The target was a CARDB domain-containing protein.

Target sequence: MTVTGVQRAQTGGLHAVVVTIVNTGLDTASYAVQVDFTDTSGKAVDSAVVGVEGLPAGDKAQPIAFSRAPADQTLLPVVVKAVRF

Starting nanobody, numbered sequentially along the chain: QVQLVETGGGLVQPGGSLKLSCAASGSSFRILEMGWYRQAPGKQRELVATMNLFGTTYSEDSVKGRFTISRDNAKNTVYLQMNSLKPEDTAVYYCNAELGLRGSEDYWGQGTQVTVSS

A model of the two together, with the target as the first chain:
Amino acid sequence: MTVTGVQRAQTGGLHAVVVTIVNTGLDTASYAVQVDFTDTSGKAVDSAVVGVEGLPAGDKAQPIAFSRAPADQTLLPVVVKAVRF
Amino acid sequence: QVQLVETGGGLVQPGGSLKLSCAASGSSFRILEMGWYRQAPGKQRELVATMNLFGTTYSEDSVKGRFTISRDNAKNTVYLQMNSLKPEDTAVYYCNAELGLRGSEDYWGQGTQVTVSS
Repeated sequence: MTVTGVQRAQTGGLHAVVVTIVNTGLDTASYAVQVDFTDTSGKAVDSAVVGVEGLPAGDKAQPIAFSRAPADQTLLPVVVKAVRF
Repeated sequence: QVQLVETGGGLVQPGGSLKLSCAASGSSFRILEMGWYRQAPGKQRELVATMNLFGTTYSEDSVKGRFTISRDNAKNTVYLQMNSLKPEDTAVYYCNAELGLRGSEDYWGQGTQVTVSS
């Protein structure tokens, strides 16, 4: 799984990140991913969960995780947890 | 589809406690996050507390230290323990569940009234 930031101007000023989920397995699977939005000290000030159900083998999905944190705060997105089921 | 049923609301004196429950039922589904929102008369609905499928919680600053969200893994049920209640906590409390099916889908309960008054 990989995380790609999205420019705030493209999201209307919201903190957002594109989470790229690739099913590298042999079967259809579902995924859930937690992204933390961390401040400059490394503290998580917000978190979001995104997911996909029934992702075919070899396919990818790119859900967008948004933060509720104030738009004027500098935040770094980090993938901290993931599950495949 | 998912159905959410809230219980536990009522009338309580300032400083009192209540525990809200929200039970989720329905066909096979993956719940990514469950939580509680509240809406007082004449105000917008506001987030109170959430818990995601990984157990990570969030609470709004105005309720931190007083409200605790928890869940019973066996029952698809989340709880909101509300302590040290104040008149400003008076609102209709709504349960919300976010699913990852075919994009983000939010489900809402019908709400339960909490009234904090002398």

All structures and binding effects described here were predicted by computation, and none was measured.

The first variant carried glutamine in place of the binder's Leu32, valine in place of Leu53 and serine in place of Thr56. It ranked far worse than the starting design. Leu32, in CDR1, had rested on the target's Val49. In CDR2, Leu53 had covered the target's Ala32, Val49 and Phe85, while Thr56 had packed against and hydrogen-bonded to its Gln34. The variant could not be placed reliably, perhaps because every swap removed nonpolar surface.

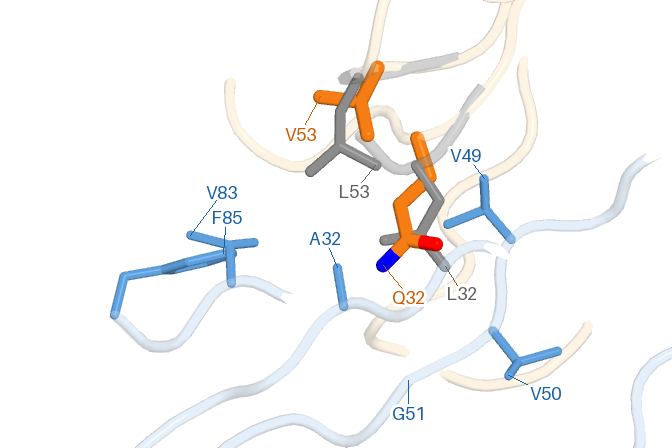
Valine at binder position 53 and glutamine at 32 near the target's Ala32, Val49 and Phe85, with old side chains gray, new ones orange and target residues blue. In every panel, a dashed line is a polar contact in that particular model; the text follows the consensus of the predictions, so the two can differ.

Arginine in place of Leu32, serine in place of Asn52 and isoleucine in place of Leu53 also ranked far worse. Asn52, in CDR2, had hydrogen-bonded to the target's Gln34 and leaned on Val49. Serine may have been too short for that bond, and arginine put a charge where leucine had met a hydrophobic patch. Without a dependable model of the complex, these effects could not be separated.

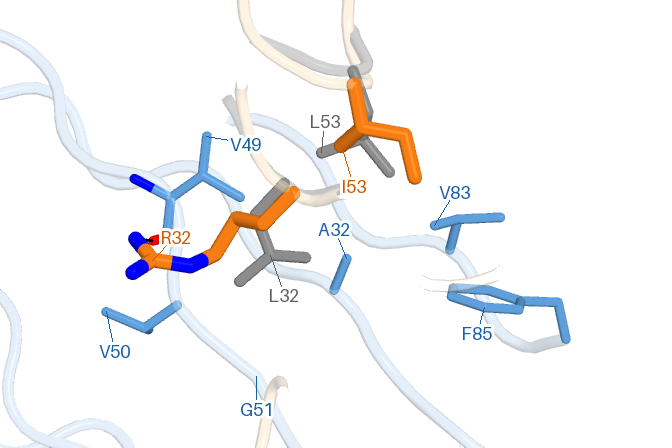
Isoleucine at binder position 53 and arginine at 32, with the target's Ala32, Val49 and Phe85.

A variant with serine in place of Phe54 and aspartate in place of Tyr58, both in CDR2, ranked far worse and had no well-defined binding position. The ring of Phe54 had spread across the target's Ala32, Val33, Gln34, Lys81, Ala82 and Val83, whereas Tyr58 had only grazed Arg68. Losing that broad cover over the target's strands was the likelier cause.

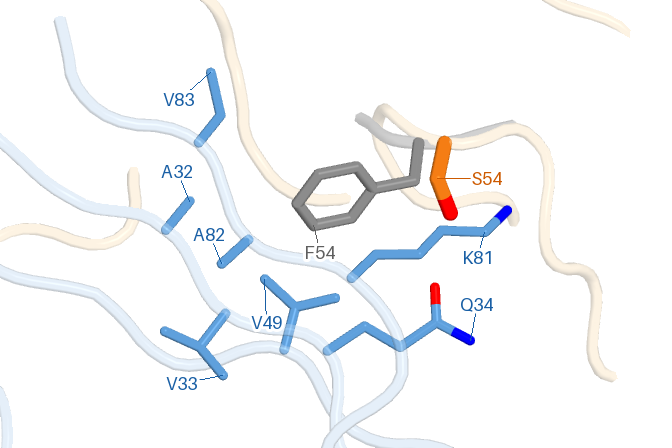
Serine at binder position 54, overlaid on the earlier pose, with target residues 32 to 34 and 81 to 83.

Isoleucine in place of Asn52, as the only swap, ranked far worse. No convincing complex emerged. Isoleucine could in principle pack on the target's Val49, but its side chain cannot hydrogen-bond to Gln34 as the asparagine amide had.

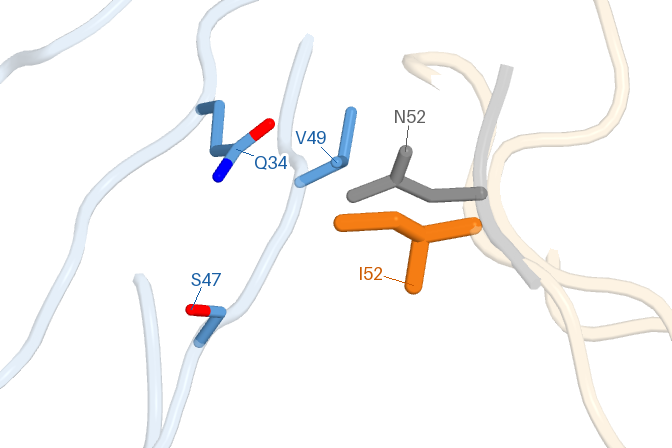
Isoleucine at binder position 52 beside the target's Gln34, Ser47 and Val49.

With valine in place of Asn52, the design again ranked far worse and its placement was uncertain. Since the smaller residue was no remedy, bulk alone seemed an unlikely explanation. Both replacements lacked a polar group for the target's Gln34, and both branch close to the backbone, which may not suit this loop.

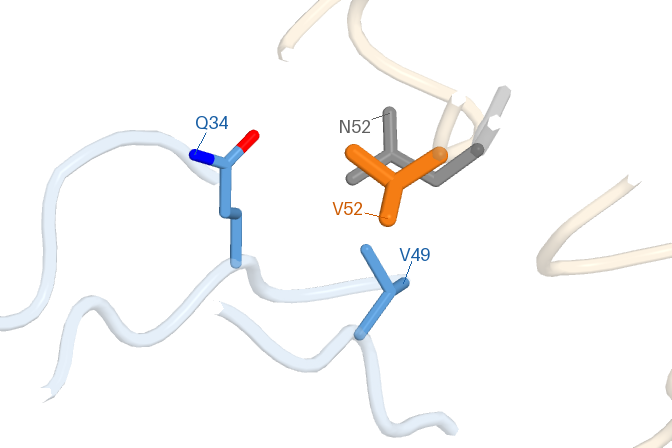
Valine at binder position 52 with the target's Gln34 and Val49.

The next variant had serine in place of Arg30, valine in place of Tyr58, leucine in place of Gly100 and asparagine in place of Ser104. It ranked better and became the best design so far. In CDR3, Gly100 had scarcely reached the target's Glu53, but leucine lay against Gly51, Val52, Glu53 and Phe85. Asn104 hydrogen-bonded to the backbone of Gly51, where serine had made no lasting contact. The binder's Ser30 still met Phe85, and Val58 brushed Asp46, Ser47 and Arg68.

A target glycine leaves its strand open to close approach, and the new CDR3 contacts there plausibly drove the gain, though no swap was tested alone. They came at some cost, as the binder's Leu53 stopped packing on Val49 and its Leu101 on Glu53.

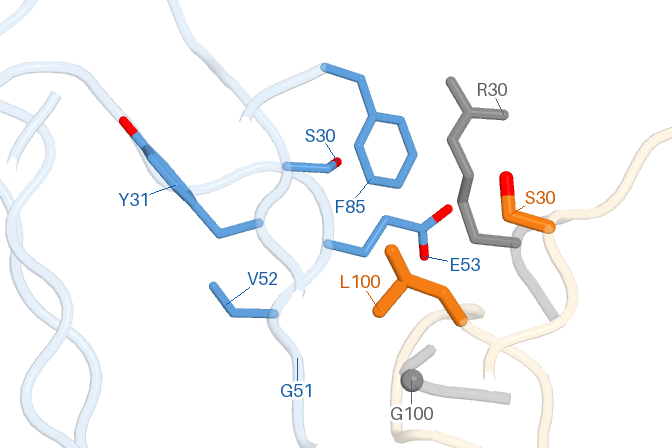
Leucine at binder position 100 and serine at 30, near the target's Gly51, Val52, Glu53 and Phe85.

Phenylalanine in place of Leu53, with glutamine in place of both Phe54 and Thr56, ranked far worse than the best design so far. Leu53 had sat on the target's Ala32, Phe54 on the patch around Val83, and Thr56 on Gln34. No reliable arrangement was found, suggesting that a ring at 53 could not make up for the changes beside it.

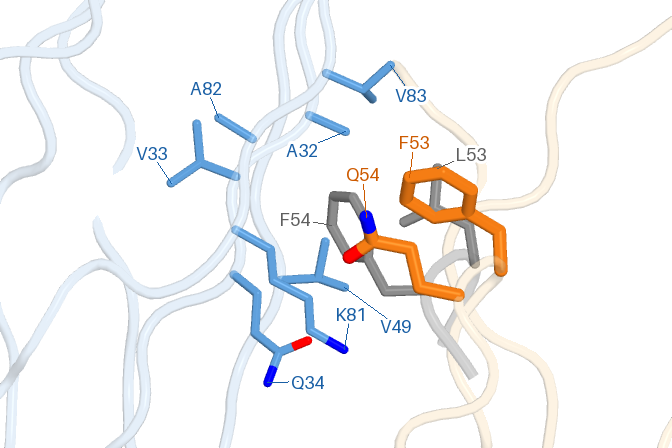
Glutamine at binder position 54 and phenylalanine at 53, overlaid on the earlier pose, with the target's Ala32, Gln34 and Val83.

Another variant combined leucine in place of Phe54, alanine in place of Thr56, phenylalanine in place of Leu100 and serine in place of Arg102. This ranked far worse, with no trustworthy pose. Arg102 had hardly touched the target's Glu53, so the other swaps were more suspect. They removed the ring over Val83 and the hydroxyl that bonded to Gln34, and enlarged the side chain facing Gly51.

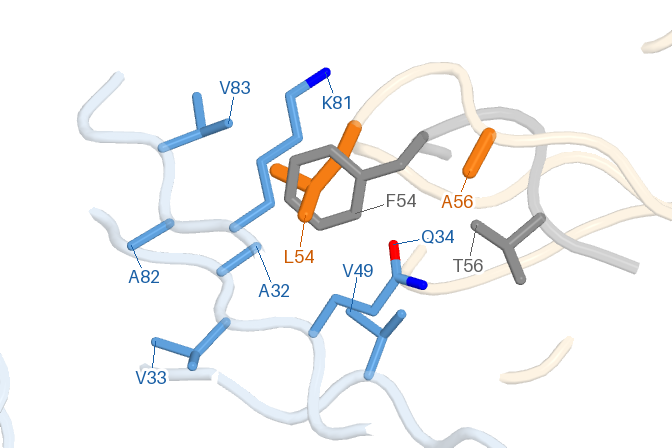
Leucine at binder position 54 and alanine at 56, with the target's Gln34, Lys81 and Val83.

Phenylalanine in place of Leu32, isoleucine in place of Leu53 and glycine in place of Val58 together ranked far worse. The leucines had contacted the target's Val49 and Ala32 respectively, and their replacements were still hydrophobic, yet the complex could not be modelled with confidence. Shape may have mattered here, or glycine may have loosened the end of CDR2.

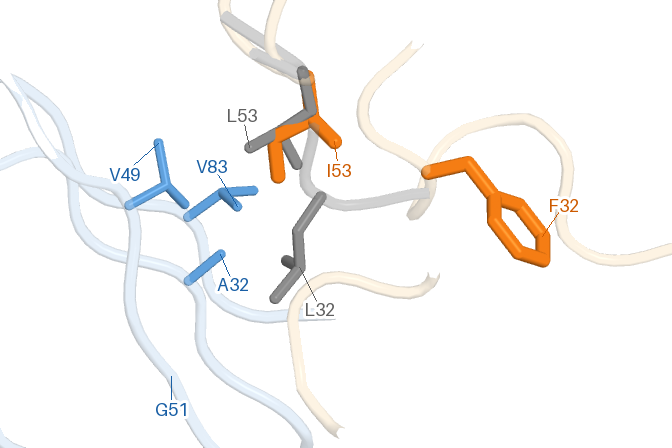
Isoleucine at binder position 53 and phenylalanine at 32, with the target's Ala32 and Val49.

A variant with valine in place of Leu32 and isoleucine in place of both Leu100 and Leu101 ranked worse. The binder's Val32 kept the contact with Val49, and Ile101 settled against the target's Glu53. Ile100, however, met Ala32 and Gly51 and gave up Val52, Glu53 and Phe85. Leucine branches farther from the backbone than isoleucine, which may have let it reach along the strand more fully.

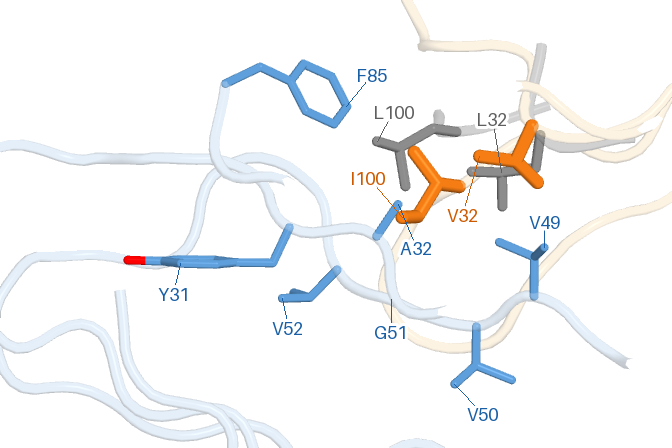
Isoleucine at binder position 100 and valine at 32, with the target's Ala32, Val49, Gly51 and Val52.

Arginine in place of Leu101 ranked better, and this single swap was carried forward. Both side chains made only glancing contact with the target's Glu53, so the contacts did not explain the gain. A positive charge near that glutamate may have helped, although no salt bridge appeared.

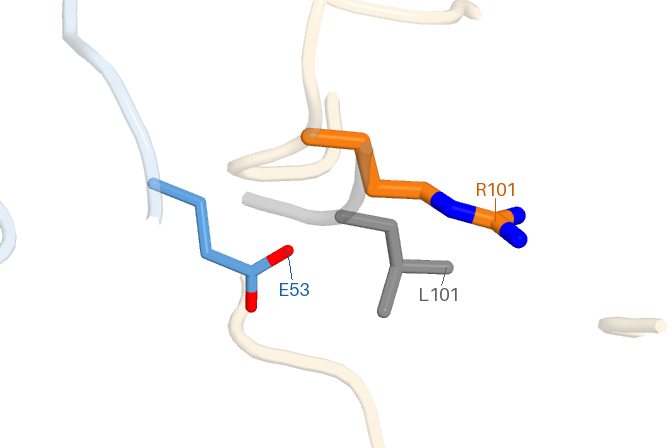
Arginine at binder position 101 and the target's Glu53.

Aspartate in place of Leu32, paired with glutamine in place of Thr56, ranked far worse and left the binding position unresolved. A carboxylate is costly to bury against the target's Val49, and glutamine may have been too long to reproduce threonine's close hydrogen bond to Gln34. Either could have been responsible.

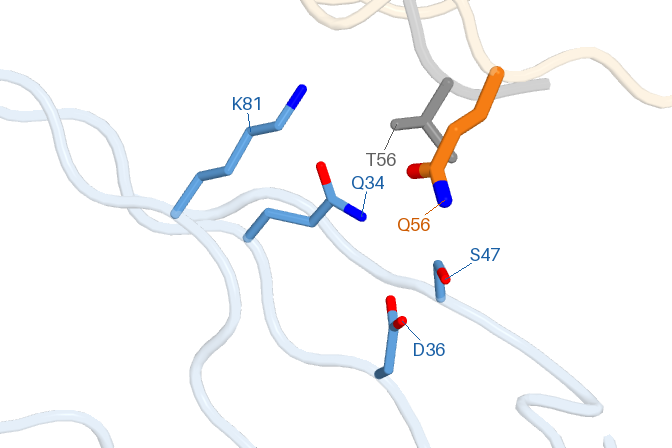
Glutamine at binder position 56 near the target's Gln34, Asp36, Ser47 and Lys81.

Next came arginine in place of the binder's Ser30, restoring the original residue, and isoleucine in place of Thr57. The variant ranked better and became the best design so far. Serine had by then only skimmed the target's Phe85, while the longer arginine packed on it and formed a salt bridge with Glu53. Position 57 had no steady contact before or after, so any contribution from it was presumably indirect.

The interface shifted elsewhere too. The binder's Glu33 gained a salt bridge with the target's Arg68, Leu53 returned to Val49, and Asn104 added a hydrogen bond to the Val49 backbone. Meanwhile Phe54 drew away from Ala32 and Val33, and Leu100 from Phe85.

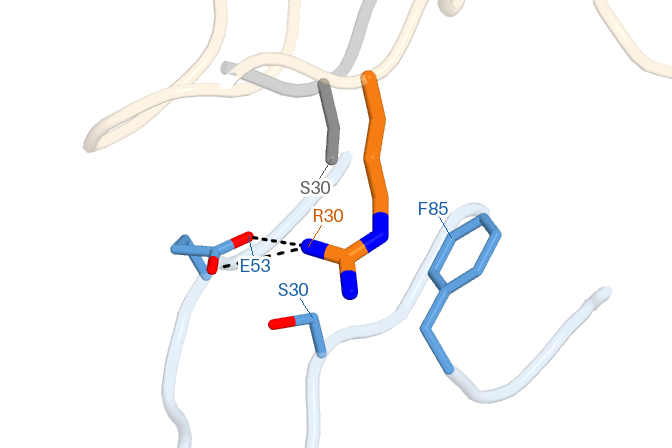
Arginine at binder position 30 with the target's Ser30, Glu53 and Phe85.

Leucine in place of Phe54, asparagine in place of Leu100 and phenylalanine in place of Asn104 ranked far worse. The variant found no reliable fit. Besides losing the CDR2 ring, it put a polar residue where leucine had covered the target's Gly51 and Val52, and a ring where an amide had bonded to the backbone of Val49 and Gly51, probably a mismatch at both sites.

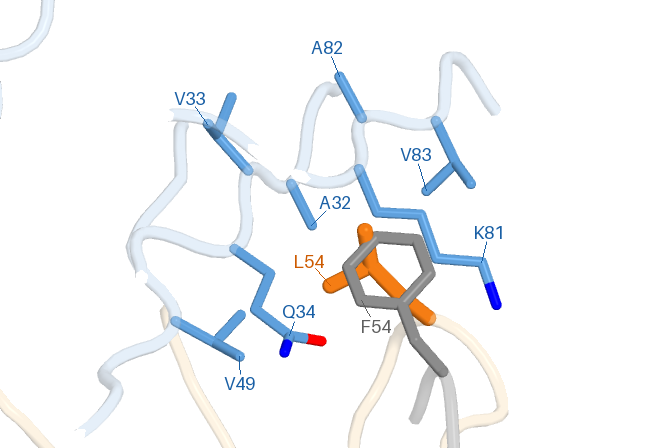
Leucine at binder position 54 among the target's Gln34, Lys81, Ala82 and Val83.

The ranking was also far worse with proline in place of Glu33, leucine in place of Phe54 and tyrosine in place of Arg101. Proline removed the charge that had paired with the target's Arg68 and may have distorted CDR1, while Arg101 had been marginal to the interface. As with the earlier variants carrying Leu54, no clear pose emerged, but that swap was never isolated.

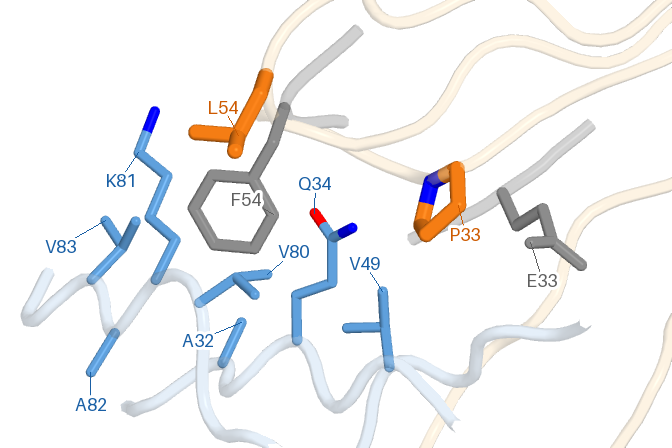
Leucine at binder position 54 and proline at 33, with the target's Gln34, Val49 and Val83.

A variant with isoleucine in place of Glu98, valine in place of Leu99 and asparagine in place of Asp106 ranked better, and all three CDR3 swaps were kept. Glu98 had brushed the target's Val49, and none of the new residues made steady contact. The binder's Asn104 gained packing on Gly51 but lost its bond to the Val49 backbone. These small shifts did not clearly account for the result; shedding two negative charges or reshaping the loop may have contributed.

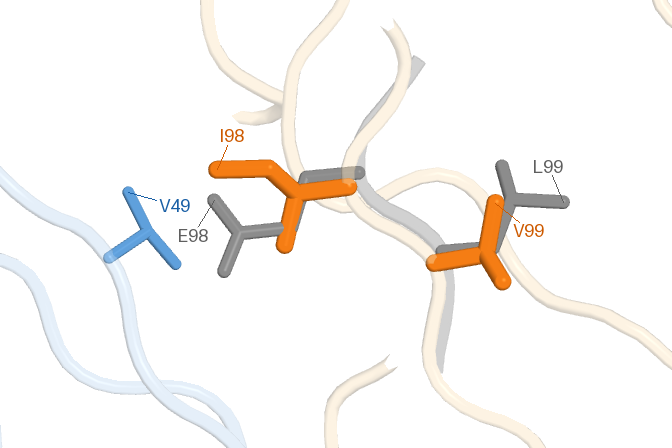
Isoleucine at binder position 98 and valine at 99, with the target's Val49.

Leucine in place of Arg102 left the ranking about the same and was not adopted. Each side chain barely reached the target's Glu53, consistent with a peripheral position where charge mattered little.

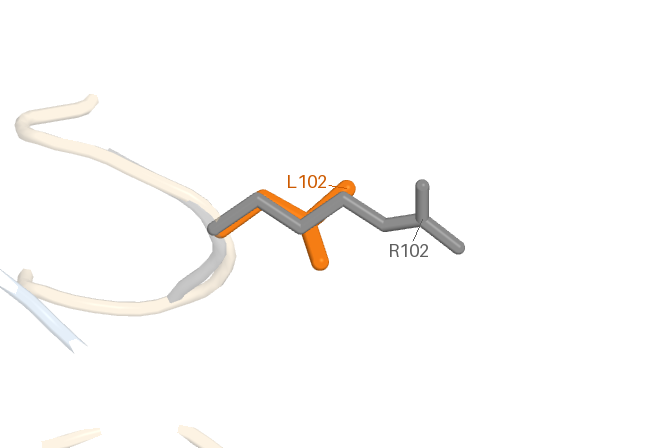
Leucine at binder position 102, with no target residue close enough to be drawn.

Tyrosine in place of Arg30, tryptophan in place of Thr50 and glutamate in place of Val58 ranked far worse. Tyr30 still packed on the target's Phe85. Trp50 leaned on Ser47, where threonine had only grazed Arg68. Glu58 exchanged valine's packing on Ser47 for a salt bridge with Arg68, but lay close to the like-charged Asp46.

The binder's Glu33 and Phe54 gained contact with Val49, while its framework residues Tyr37 and Leu47 stopped packing on Arg68 and Thr56 stopped packing on Gln34. Charge repulsion and the bulk of tryptophan may have outweighed the new contacts.

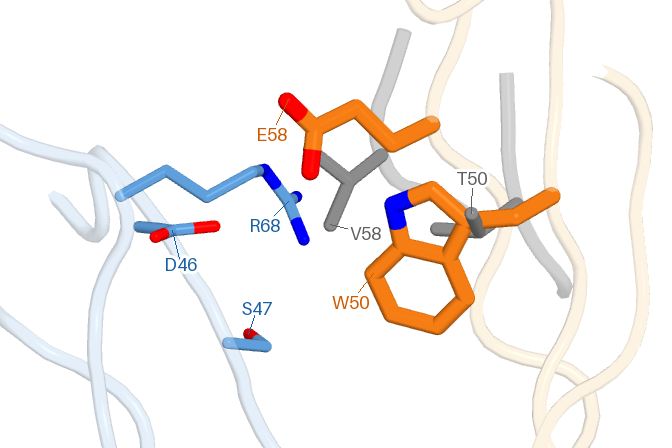
Glutamate at binder position 58 and tryptophan at 50, with the target's Asp46, Ser47 and Arg68.

Isoleucine in place of Phe54, on its own, ranked worse. It stayed against the target's Gln34, Lys81 and Val83 but no longer covered Ala82, and the binder's Leu53 picked up contact with Phe85. A smaller hydrophobic residue could thus occupy the site, though apparently less well than the flat ring.

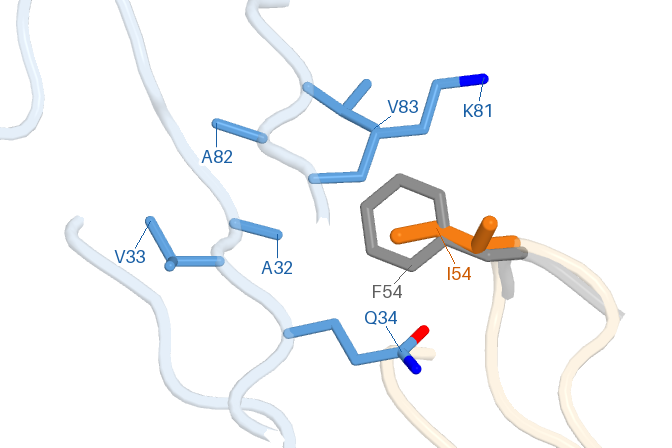
Isoleucine at binder position 54 with the target's Gln34, Lys81, Ala82 and Val83.

The best design overall was the variant that introduced Ile98, Val99 and Asn106, and it also carried Ile57, Val58, Leu100, Arg101 and Asn104. It ranked far better than the start, with a confidently predicted interface.

Final sequence: QVQLVETGGGLVQPGGSLKLSCAASGSSFRILEMGWYRQAPGKQRELVATMNLFGTIVSEDSVKGRFTISRDNAKNTVYLQMNSLKPEDTAVYYCNAIVLRRGNENYWGQGTQVTVSS

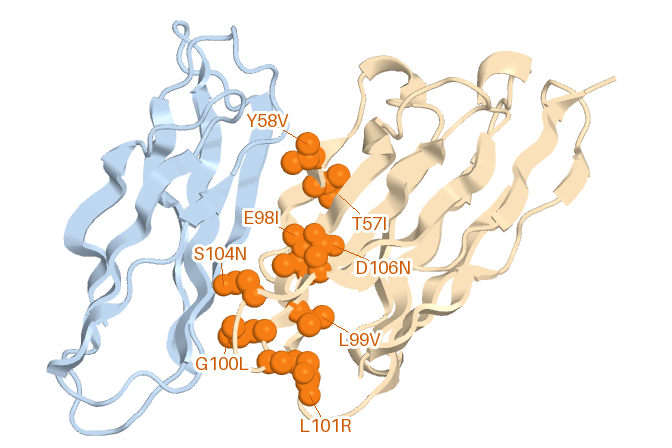
The whole final complex, with the target pale blue, the binder pale orange and side chains that differ from the start as orange spheres.

Against this target, the predictions favored keeping the CDR2 core intact: Asn52 and Thr56 as compact hydrogen-bonding partners for the target's Gln34, and the ring of Phe54 over Gln34, Lys81, Ala82 and Val83. Single swaps supported this at 52 and 54. Around that core they favored the binder's Leu32 and Leu53 on the hydrophobic Val49 and Ala32. In CDR3 they favored leucine at 100 along the target's Gly51 to Glu53, a small amide at 104 for the Gly51 backbone, and arginine over leucine at 101. At the edges, the binder's Arg30 covered Phe85, Val58 met Ser47, and Glu33, Tyr37 and Leu47 held the target's Arg68.

The predictions disfavored valine or isoleucine at binder position 52 and loss of the ring at 54. On the weaker evidence of combined swaps, they also disfavored polar or charged residues at 32, replacing the leucines at 53 and 100, and tryptophan at 50 together with an acid at 58, close to the target's Asp46.